Designing an antibody against an anti-sigma factor antagonist

An arginine sits on a helix of this target, within reach of both chains of the starting antibody. The target is an anti-sigma factor antagonist from unclassified Lentisphaerota, possibly a single domain of it, and the binder is an Fv. Every structure here, and every verdict on binding, comes from computation rather than experiment.

Target: MSFQSKNMIQVSKRLDASNVGEFKTESLSSLKNEKKGIIINFSETTFLDSAGLGALVSILKMAAQSDNKKIALASLSKQVRQIFELTKLYRLFDIFDTVEEAQAFLEK

Starting design: VH: EVQLVQSGAEVKKPGSSVKVSCKASGYTSDRAPFNWVRQAPGQGLEWMGEILQKWGSPFYAQKFQGRVTITADKSTSTAYMELSSLRSEDTAVYYCARGKQPSTSRAGFSYWGQGTTVTVSS VL: DIQMTQSPSSLSASVGDRVTITCRISENTFLGLAWYQQKPGKAPKLLIYAASNLADGVPSRFSGSGSGTDFTLTISSLQPEDFATYYCQHNFIFAITFGQGTKLEIK

Here is the predicted structure of the unmutated complex.
């Protein structure tokens, strides 16, 4: 049984072509409903491919277009972090070690 | 109060190197990168590269790849920019700049150092 | 390569005028665009970030608009202290680029 916050999206063990559609739908719905923005929690995630990265970029674009709402990425594993380093996508996203730090960022 | 304080002016000969420092104070997060921007006399602003202290990985503008080295020292909240093989056209004011904490990607540069004049002449 | 063209390169205007400066980029930027004011001998000052957000302490006569490839900085009622050079900036995954600047002179 997983805890859910209305502004937090829990990513499963993988974010790839097999689940990216559902992830994007859930994230965009949460983004529309949350005035400050959303947290994408990677605490259980060990794999991320180009489909997953594309979804993250799409969500960031929508947030920018929606009153510049915030997107916070939290709790990246070593494997996921390495992908952000190789692709230079860390330059686009606000990345936090913990959900608590991400929540504080959303609160200002 | 957030401040970026840069090292003093430098006069250099062609072919040498310069290393400019930028010390941040009042800044409690390592999530905003240090950026280096230069401005030659009468010219516009030119981004040179950045470093994010948290990740330790610099990223350089293509024009400066191979001549610029950007580093950071977390313990002193200081970034450094070293430009090698100096030419007269490298004469410029060199600025460090940062966005607001903790945002990195969509904020502009809210904080600027005072600038460091580097003059390259024989 | 991302090309940035700021227009005009210079202009003269009177106190009270509405002034518009544009920035066109060759490729769509989804992160928006920043605007800076720079006075001689001083570091640039952030005016607008993410295309339309006013930076802290910036007078409300400054505004930004636009998306995609076309962006605009507007000064609704020009003041004497607005004499400066203005720069647009985009942030993209592979580069940060500044426009060439617009020099605003007060008549």
């Amino acid at each position: 049984m997983s805890f859910q916050s209305k502004n937090m999206i829990q990513v499963s063990k993988r974010l790839d072509a097999s689940n990216v559609g559902e992830f994007k739908t859930e994230s965009l719905s949460s983004l529309k409903n949350e005035k400050k923005g959303i947290i994408i929690n990677f605490s259980e995630t060990t794999f991320l491919d180009s489909a997953g990265l594309g979804a993250l970029v799409s969500i960031l674009k929508m947030a920018a277009q929606s009153d510049n709402k915030k997107i916070a990425l939290a709790s990246l594993s070593k494997q996921v972090r390495q992908i952000f380093e190789l692709t230079k996508l860390y330059r686009l996203f606000d990345i936090f070690d913990t959900v608590e730090e991400a929540q504080a960022f959303l609160e200002k | 109060e957030v401040q970026l304080v840069q090292s003093g002016a430098e006069v250099k000969k062609p072919g040498s190197s310069v290393k400019v420092s930028c010390k941040a104070s009042g800044y409690t997060s390592d999530r905003a990168p240090f950026n280096w921007v230069r401005q030659a006399p009468g010219q516009g602003l030119e981004w040179m590269g950045e470093i994010l202290q948290k990740w330790g990985s610099p990223f350089y503008a293509q024009k400066f790849q191979g001549r610029v080295t950007i580093t950071a020292d977390k313990s002193t909240s200081t970034a450094y920019m070293e430009l090698s093989s100096l030419r007269s056209e490298d004469t410029a004011v060199y600025y460090c700049a940062r966005g607001k904490q903790p945002s990195t990607s969509r904020a502009g540069f809210s904080y600027w150092g005072q600038g460091t004049t580097v003059t390259v002449s024989s | 390569d991302i090309q940035m063209t700021q227009s005009p390169s210079s202009l003269s205007a009177s106190v009270g005028d509405r002034v518009t400066i544009t920035c066109r980029i060759s490729e769509n930027t989804f992160l928006g665009l920043a605007w800076y004011q720079q006075k001689p001998g001083k570091a640039p000052k952030l005016l607008i970030y993410a295309a339309s957000n006013l930076a802290d302490g910036v007078p409300s006569r400054f505004s930004g608009s636009g998306s995609g490839t076309d962006f605009t900085l507007t000064i609704s009622s020009l003041q004497p202290e607005d004499f400066a050079t203005y720069y647009c900036q985009h942030n993209f995954i592979f580069a940060i680029t500044f426009g060439q600047g617009t020099k605003l002179e007060i008549k």

Numbering is sequential along each chain. Binder residues are labelled heavy-chain or light-chain, and unlabelled residues are the target's. Each variant is built on the working design, the best so far.

1. Heavy-chain F59Y + light-chain I93V changes a ring lying against Lys88 and Arg91, and an isoleucine that touches Leu92 and hydrogen-bonds to Arg91 through its backbone. Predicted binding is about the same. These conservative replacements keep those contacts, and the starting design stays.

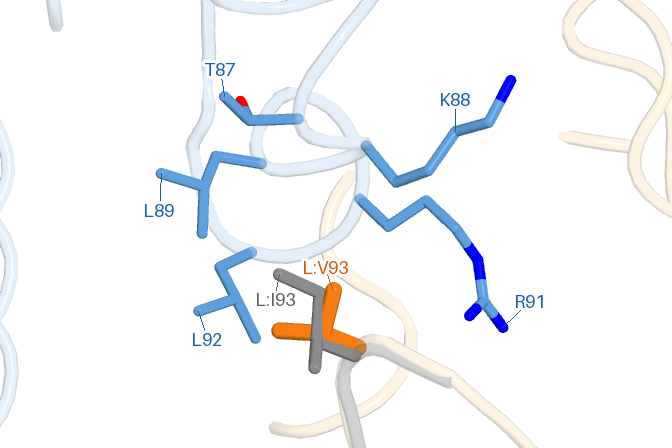
Light-chain I93V near Lys88, Arg91 and Leu92, with the old side chain gray, the new one orange and the target's residues blue. In every panel, a dashed line is a polar contact in that particular model; some don't hold up in repeat predictions, and the text doesn't count them.

2. Heavy-chain R31Y replaces an arginine that rests on Phe96 and forms salt bridges with Asp97 and Glu101. Engagement with the target is expected to intensify. The tyrosine lies along Ile95, Phe96 and both acids, hydrogen-bonding to the latter. An uncharged side chain may suit this partly hydrophobic patch better, and the variant becomes the working design.

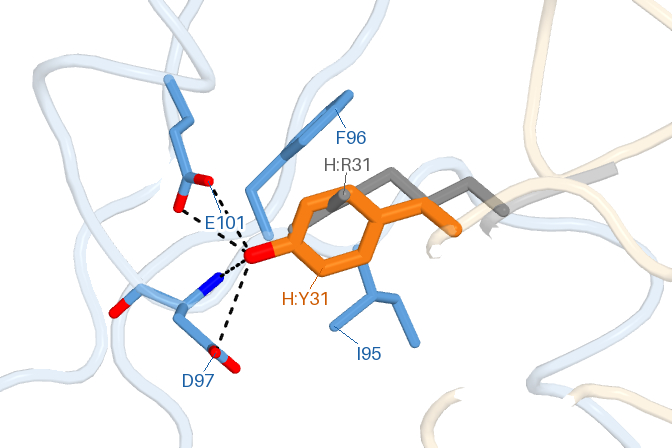
Heavy-chain R31Y beside Ile95, Phe96, Asp97 and Glu101.

3. Heavy-chain S103V+R106L alters two CDR-H3 residues. The serine touches Leu92 and hydrogen-bonds to Asp94, while the arginine touches Leu60 and bonds to Asn68 and Lys69. This pair is predicted to bind more loosely and is dropped. Valine keeps the backbone bond to Asp94 but has no hydroxyl to offer, and leucine finds no steady partner. Either change could be responsible.

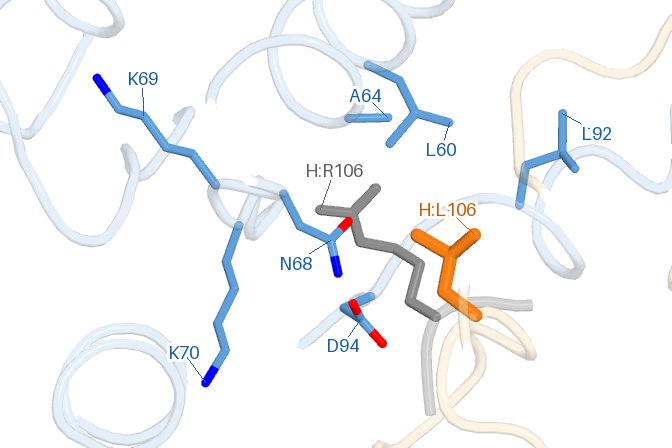
Heavy-chain R106L near Leu60, Asn68 and Lys69.

4. Heavy-chain Q101R+S105I replaces a glutamine that bonds to Asp94 and touches Phe105, and a serine that grazes Leu92. The combination is predicted to favor binding and is carried forward. The arginine forms a salt bridge with Asp94, while the isoleucine nestles against Arg91 and Leu92 and bonds backbone to backbone with Arg91. Heavy-chain Ser103 gains a bond to that backbone too. Charge pairing and a better-seated loop may both contribute.

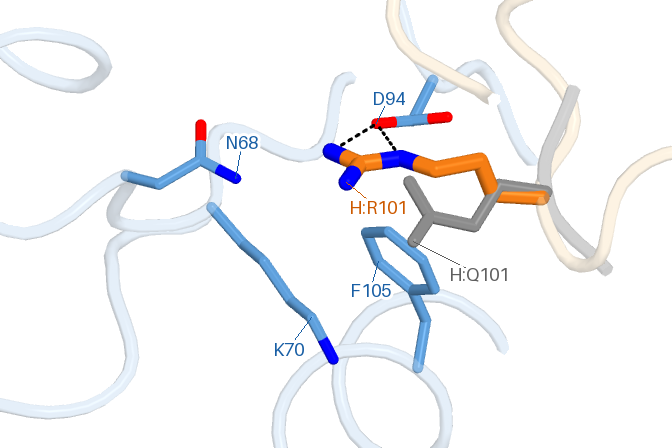
Heavy-chain Q101R with Asp94 and Phe105.

5. Heavy-chain Y31L removes the ring that covers Phe96 and hydrogen-bonds to Asp97 and Glu101. It is expected to tie with the working design, which stays. Leucine keeps only the Phe96 contact, suggesting that the tyrosine's hydrogen bonds add little.

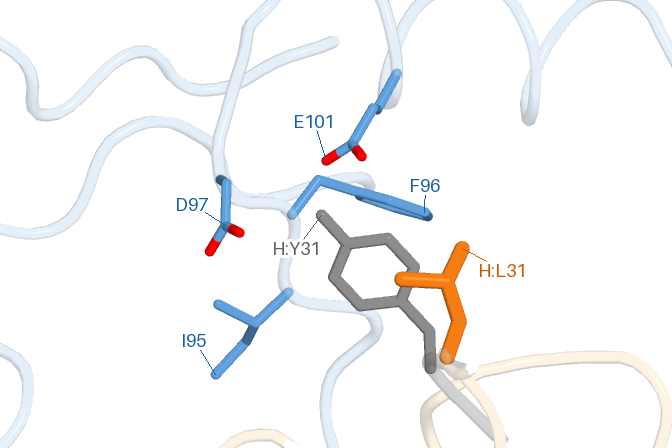
Heavy-chain Y31L near Phe96, Asp97 and Glu101.

6. Heavy-chain E50V+R106K changes the glutamate salt-bridged to Arg91 and the arginine contacting Leu60 and Asn68. This makes predicted binding far weaker, and neither is kept. Valine has no lasting contact, lysine only brushes Asn68, and heavy-chain Ile105 loses its backbone bond. Depriving Arg91 of its countercharge is a plausible cause, though the pair cannot be separated.

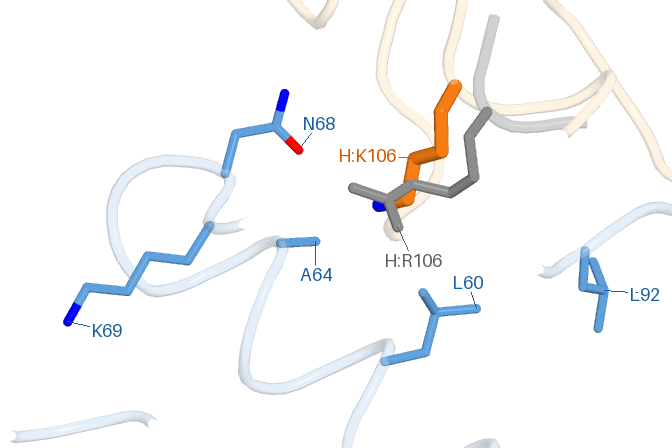
Heavy-chain R106K near Leu60 and Asn68.

7. Heavy-chain T28Q+S103W replaces a threonine that skims Lys108 and a serine that touches Phe93 and bonds to Arg91, Leu92 and Asp94. Modelled engagement fades sharply, so the variant is set aside. Glutamine makes no steady contact, tryptophan only grazes Asp94 and Phe105, and heavy-chain Arg101 loses its salt bridge. The bulky ring probably cannot fit where serine meets the target's backbone.

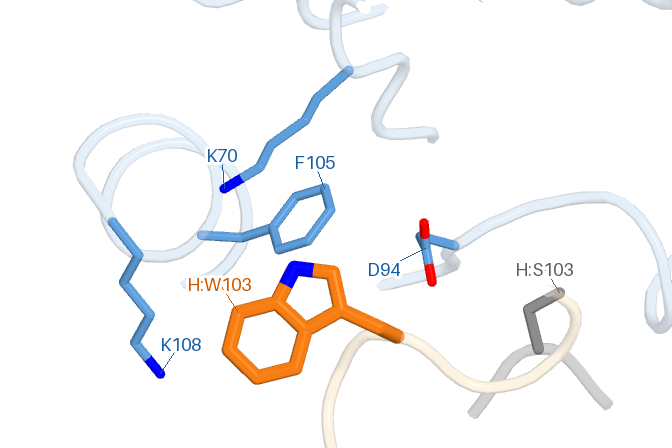
Heavy-chain S103W near Asp94 and Phe105, with the old binder laid onto the new pose.

8. Heavy-chain Y31F + light-chain I93M changes the tyrosine bonded to Asp97 and Glu101, and an isoleucine now touching Lys88 and bonded to Arg91. Computed binding is hard to distinguish from that of the working design, which remains. Phenylalanine rests on Phe96, and methionine reaches Leu89 while keeping the backbone bond, which needs no particular side chain.

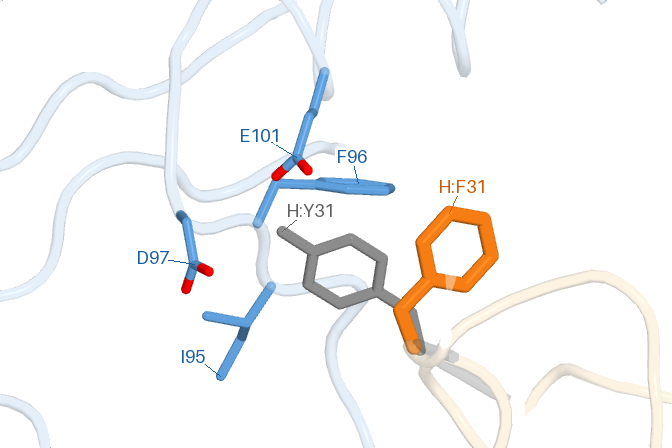
Heavy-chain Y31F beside Phe96, Asp97 and Glu101.

9. Heavy-chain Y31F alone takes the hydroxyl off the ring that contacts Phe96, Asp97 and Glu101. Its predicted influence on binding is neutral, and tyrosine stays. The phenylalanine only brushes the two acids, so the hydroxyl appears dispensable.

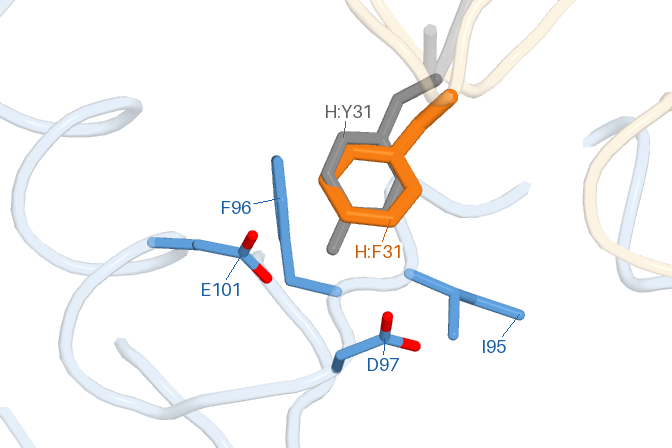
Heavy-chain Y31F near Ile95, Phe96, Asp97 and Glu101.

10. Heavy-chain Y31N + light-chain F94L shrinks two aromatic residues, one over Phe96 and the neighboring acids, the other against Lys88. The result is a predicted tie and is not adopted. Asparagine skims Phe96 and Glu101, and leucine skims Lys88 and Arg91. Neither ring seems essential.

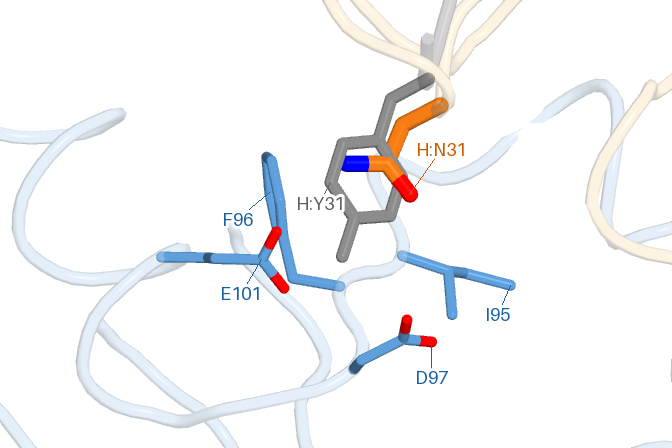
Heavy-chain Y31N near Phe96 and Glu101.

11. Heavy-chain E50H+T104V replaces two partners of Arg91, the salt-bridging glutamate and a threonine bonded backbone to backbone. Predicted binding is weaker, and the pair is discarded. Both new side chains touch Arg91 and the backbone bond survives, but the salt bridge is gone. As in variant 6, this points to the missing charge without isolating it.

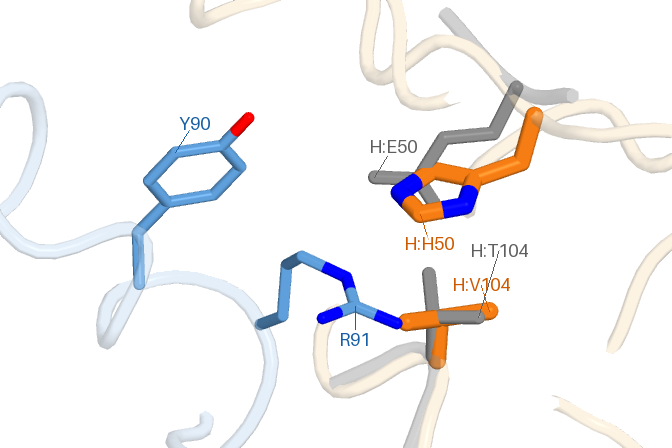
Heavy-chain E50H+T104V with Tyr90 and Arg91.

12. Heavy-chain I105A trims a residue that lies against Arg91 and Leu92 and bonds to the Arg91 backbone. Engagement is expected to hold steady, and isoleucine stays. Alanine retains the bond and the Leu92 contact, so backbone placement probably matters more than bulk here.

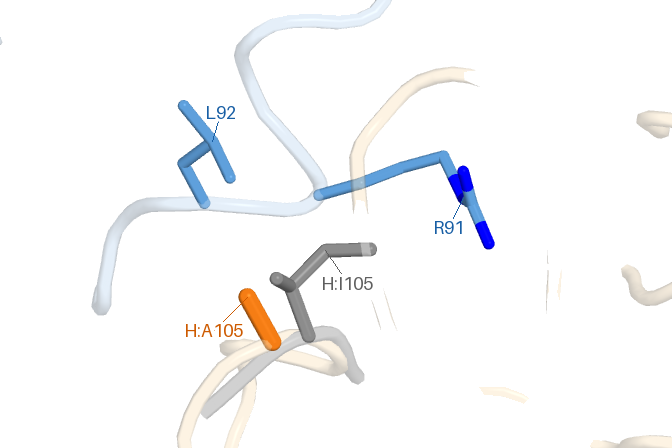
Heavy-chain I105A beside Arg91 and Leu92.

13. Heavy-chain Y31M+P58G changes the tyrosine over Phe96, Asp97 and Glu101, and a proline at the edge of Tyr90. Modelled binding is much the same, leaving the working design in place. Methionine settles on Ile95, and glycine has no steady contact. Since such varied neutral residues serve at heavy-chain position 31, the gain in variant 2 may owe more to losing arginine than to acquiring tyrosine.

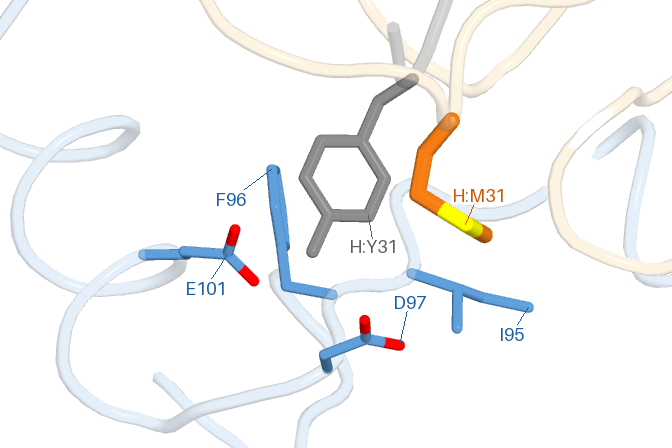
Heavy-chain Y31M near Ile95 and Phe96.

14. Light-chain A95D puts an acid where alanine has only a glancing contact with Arg91. The predicted effect is neutral, and it is not kept. The aspartate is just as peripheral and forms no salt bridge, probably because it sits too far away.

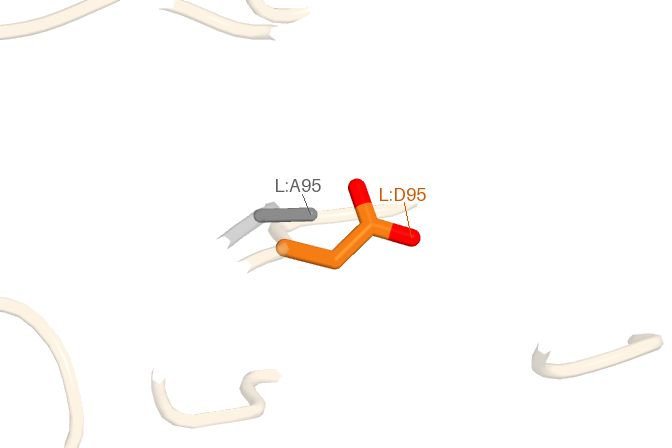
Light-chain A95D, with no target residue close enough to be drawn.

15. Heavy-chain T104S+R106L replaces the threonine bonded to the Arg91 backbone and the arginine contacting Leu60 and Asn68. It wins on predicted binding and becomes the working design. Serine preserves the backbone bond, and leucine now lies against Leu60, a hydrophobic match it never made in variant 3. The altered loop around it may explain the difference, but neither substitution can claim the gain alone.

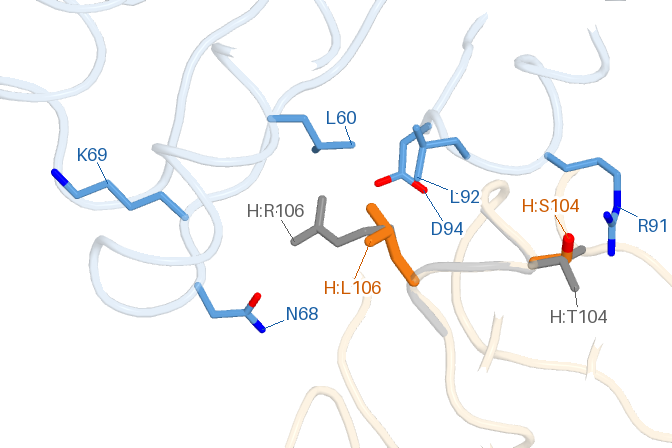
Heavy-chain T104S+R106L near Leu60, Arg91 and Leu92.

16. Heavy-chain R101G + light-chain F92L removes the arginine that pairs with Asp94 and touches Phe105, and changes a ring that grazes Arg91. Predicted binding becomes far weaker, and both are dropped. Leucine stays marginal, glycine only skims the arginine's former partners, and heavy-chain Ile105 loses its backbone bond. The lost salt bridge and a floppier loop are the likeliest causes.

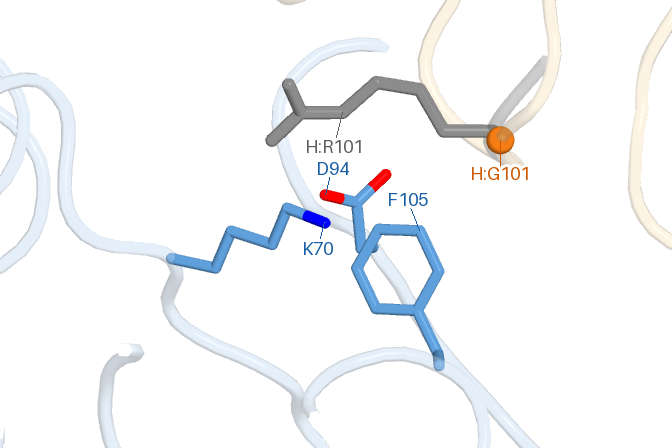
Heavy-chain R101G near Asp94 and Phe105.

The best design overall is variant 15, carrying heavy-chain R31Y+Q101R+T104S+S105I+R106L. It has a confidently modelled interface and is predicted to bind far better than the start.

Final design: VH: EVQLVQSGAEVKKPGSSVKVSCKASGYTSDYAPFNWVRQAPGQGLEWMGEILQKWGSPFYAQKFQGRVTITADKSTSTAYMELSSLRSEDTAVYYCARGKRPSSILAGFSYWGQGTTVTVSS VL: DIQMTQSPSSLSASVGDRVTITCRISENTFLGLAWYQQKPGKAPKLLIYAASNLADGVPSRFSGSGSGTDFTLTISSLQPEDFATYYCQHNFIFAITFGQGTKLEIK

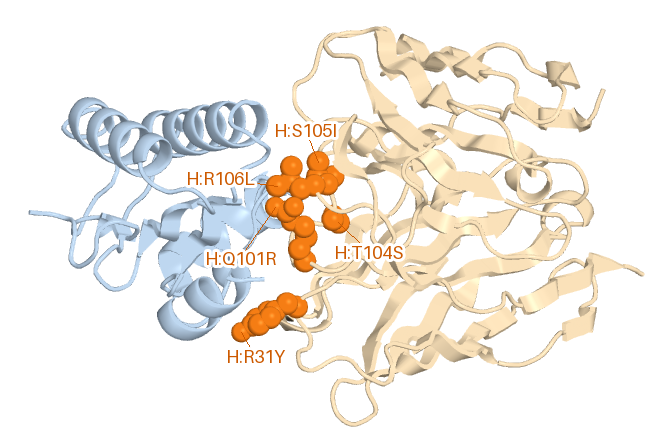
The final complex, with the target pale blue, the binder pale orange and side chains that differ from the start as orange spheres.

The predictions favor a binder that grips the stretch from Arg91 to Asp94, with an acid at heavy-chain position 50 for Arg91 and an arginine at heavy-chain 101 for Asp94. They favor a small, polar serine at heavy-chain 103, with heavy-chain 104 and 105 placed to bond to the target's backbone. Leucine at heavy-chain 106 suits Leu60, at least alongside serine at heavy-chain 104. Heavy-chain Trp55, against Phe84 and Tyr90, and light-chain Phe30, against Val57 and Leu60, supply aromatic contacts, though neither was varied.

Heavy-chain position 31 accepts a range of uncharged residues, and light-chain 93 several hydrophobic ones. The changes to avoid, each seen only in paired substitutions, are removing either charged partner of Arg91 and Asp94 or putting a larger hydrophobic side chain at heavy-chain 103.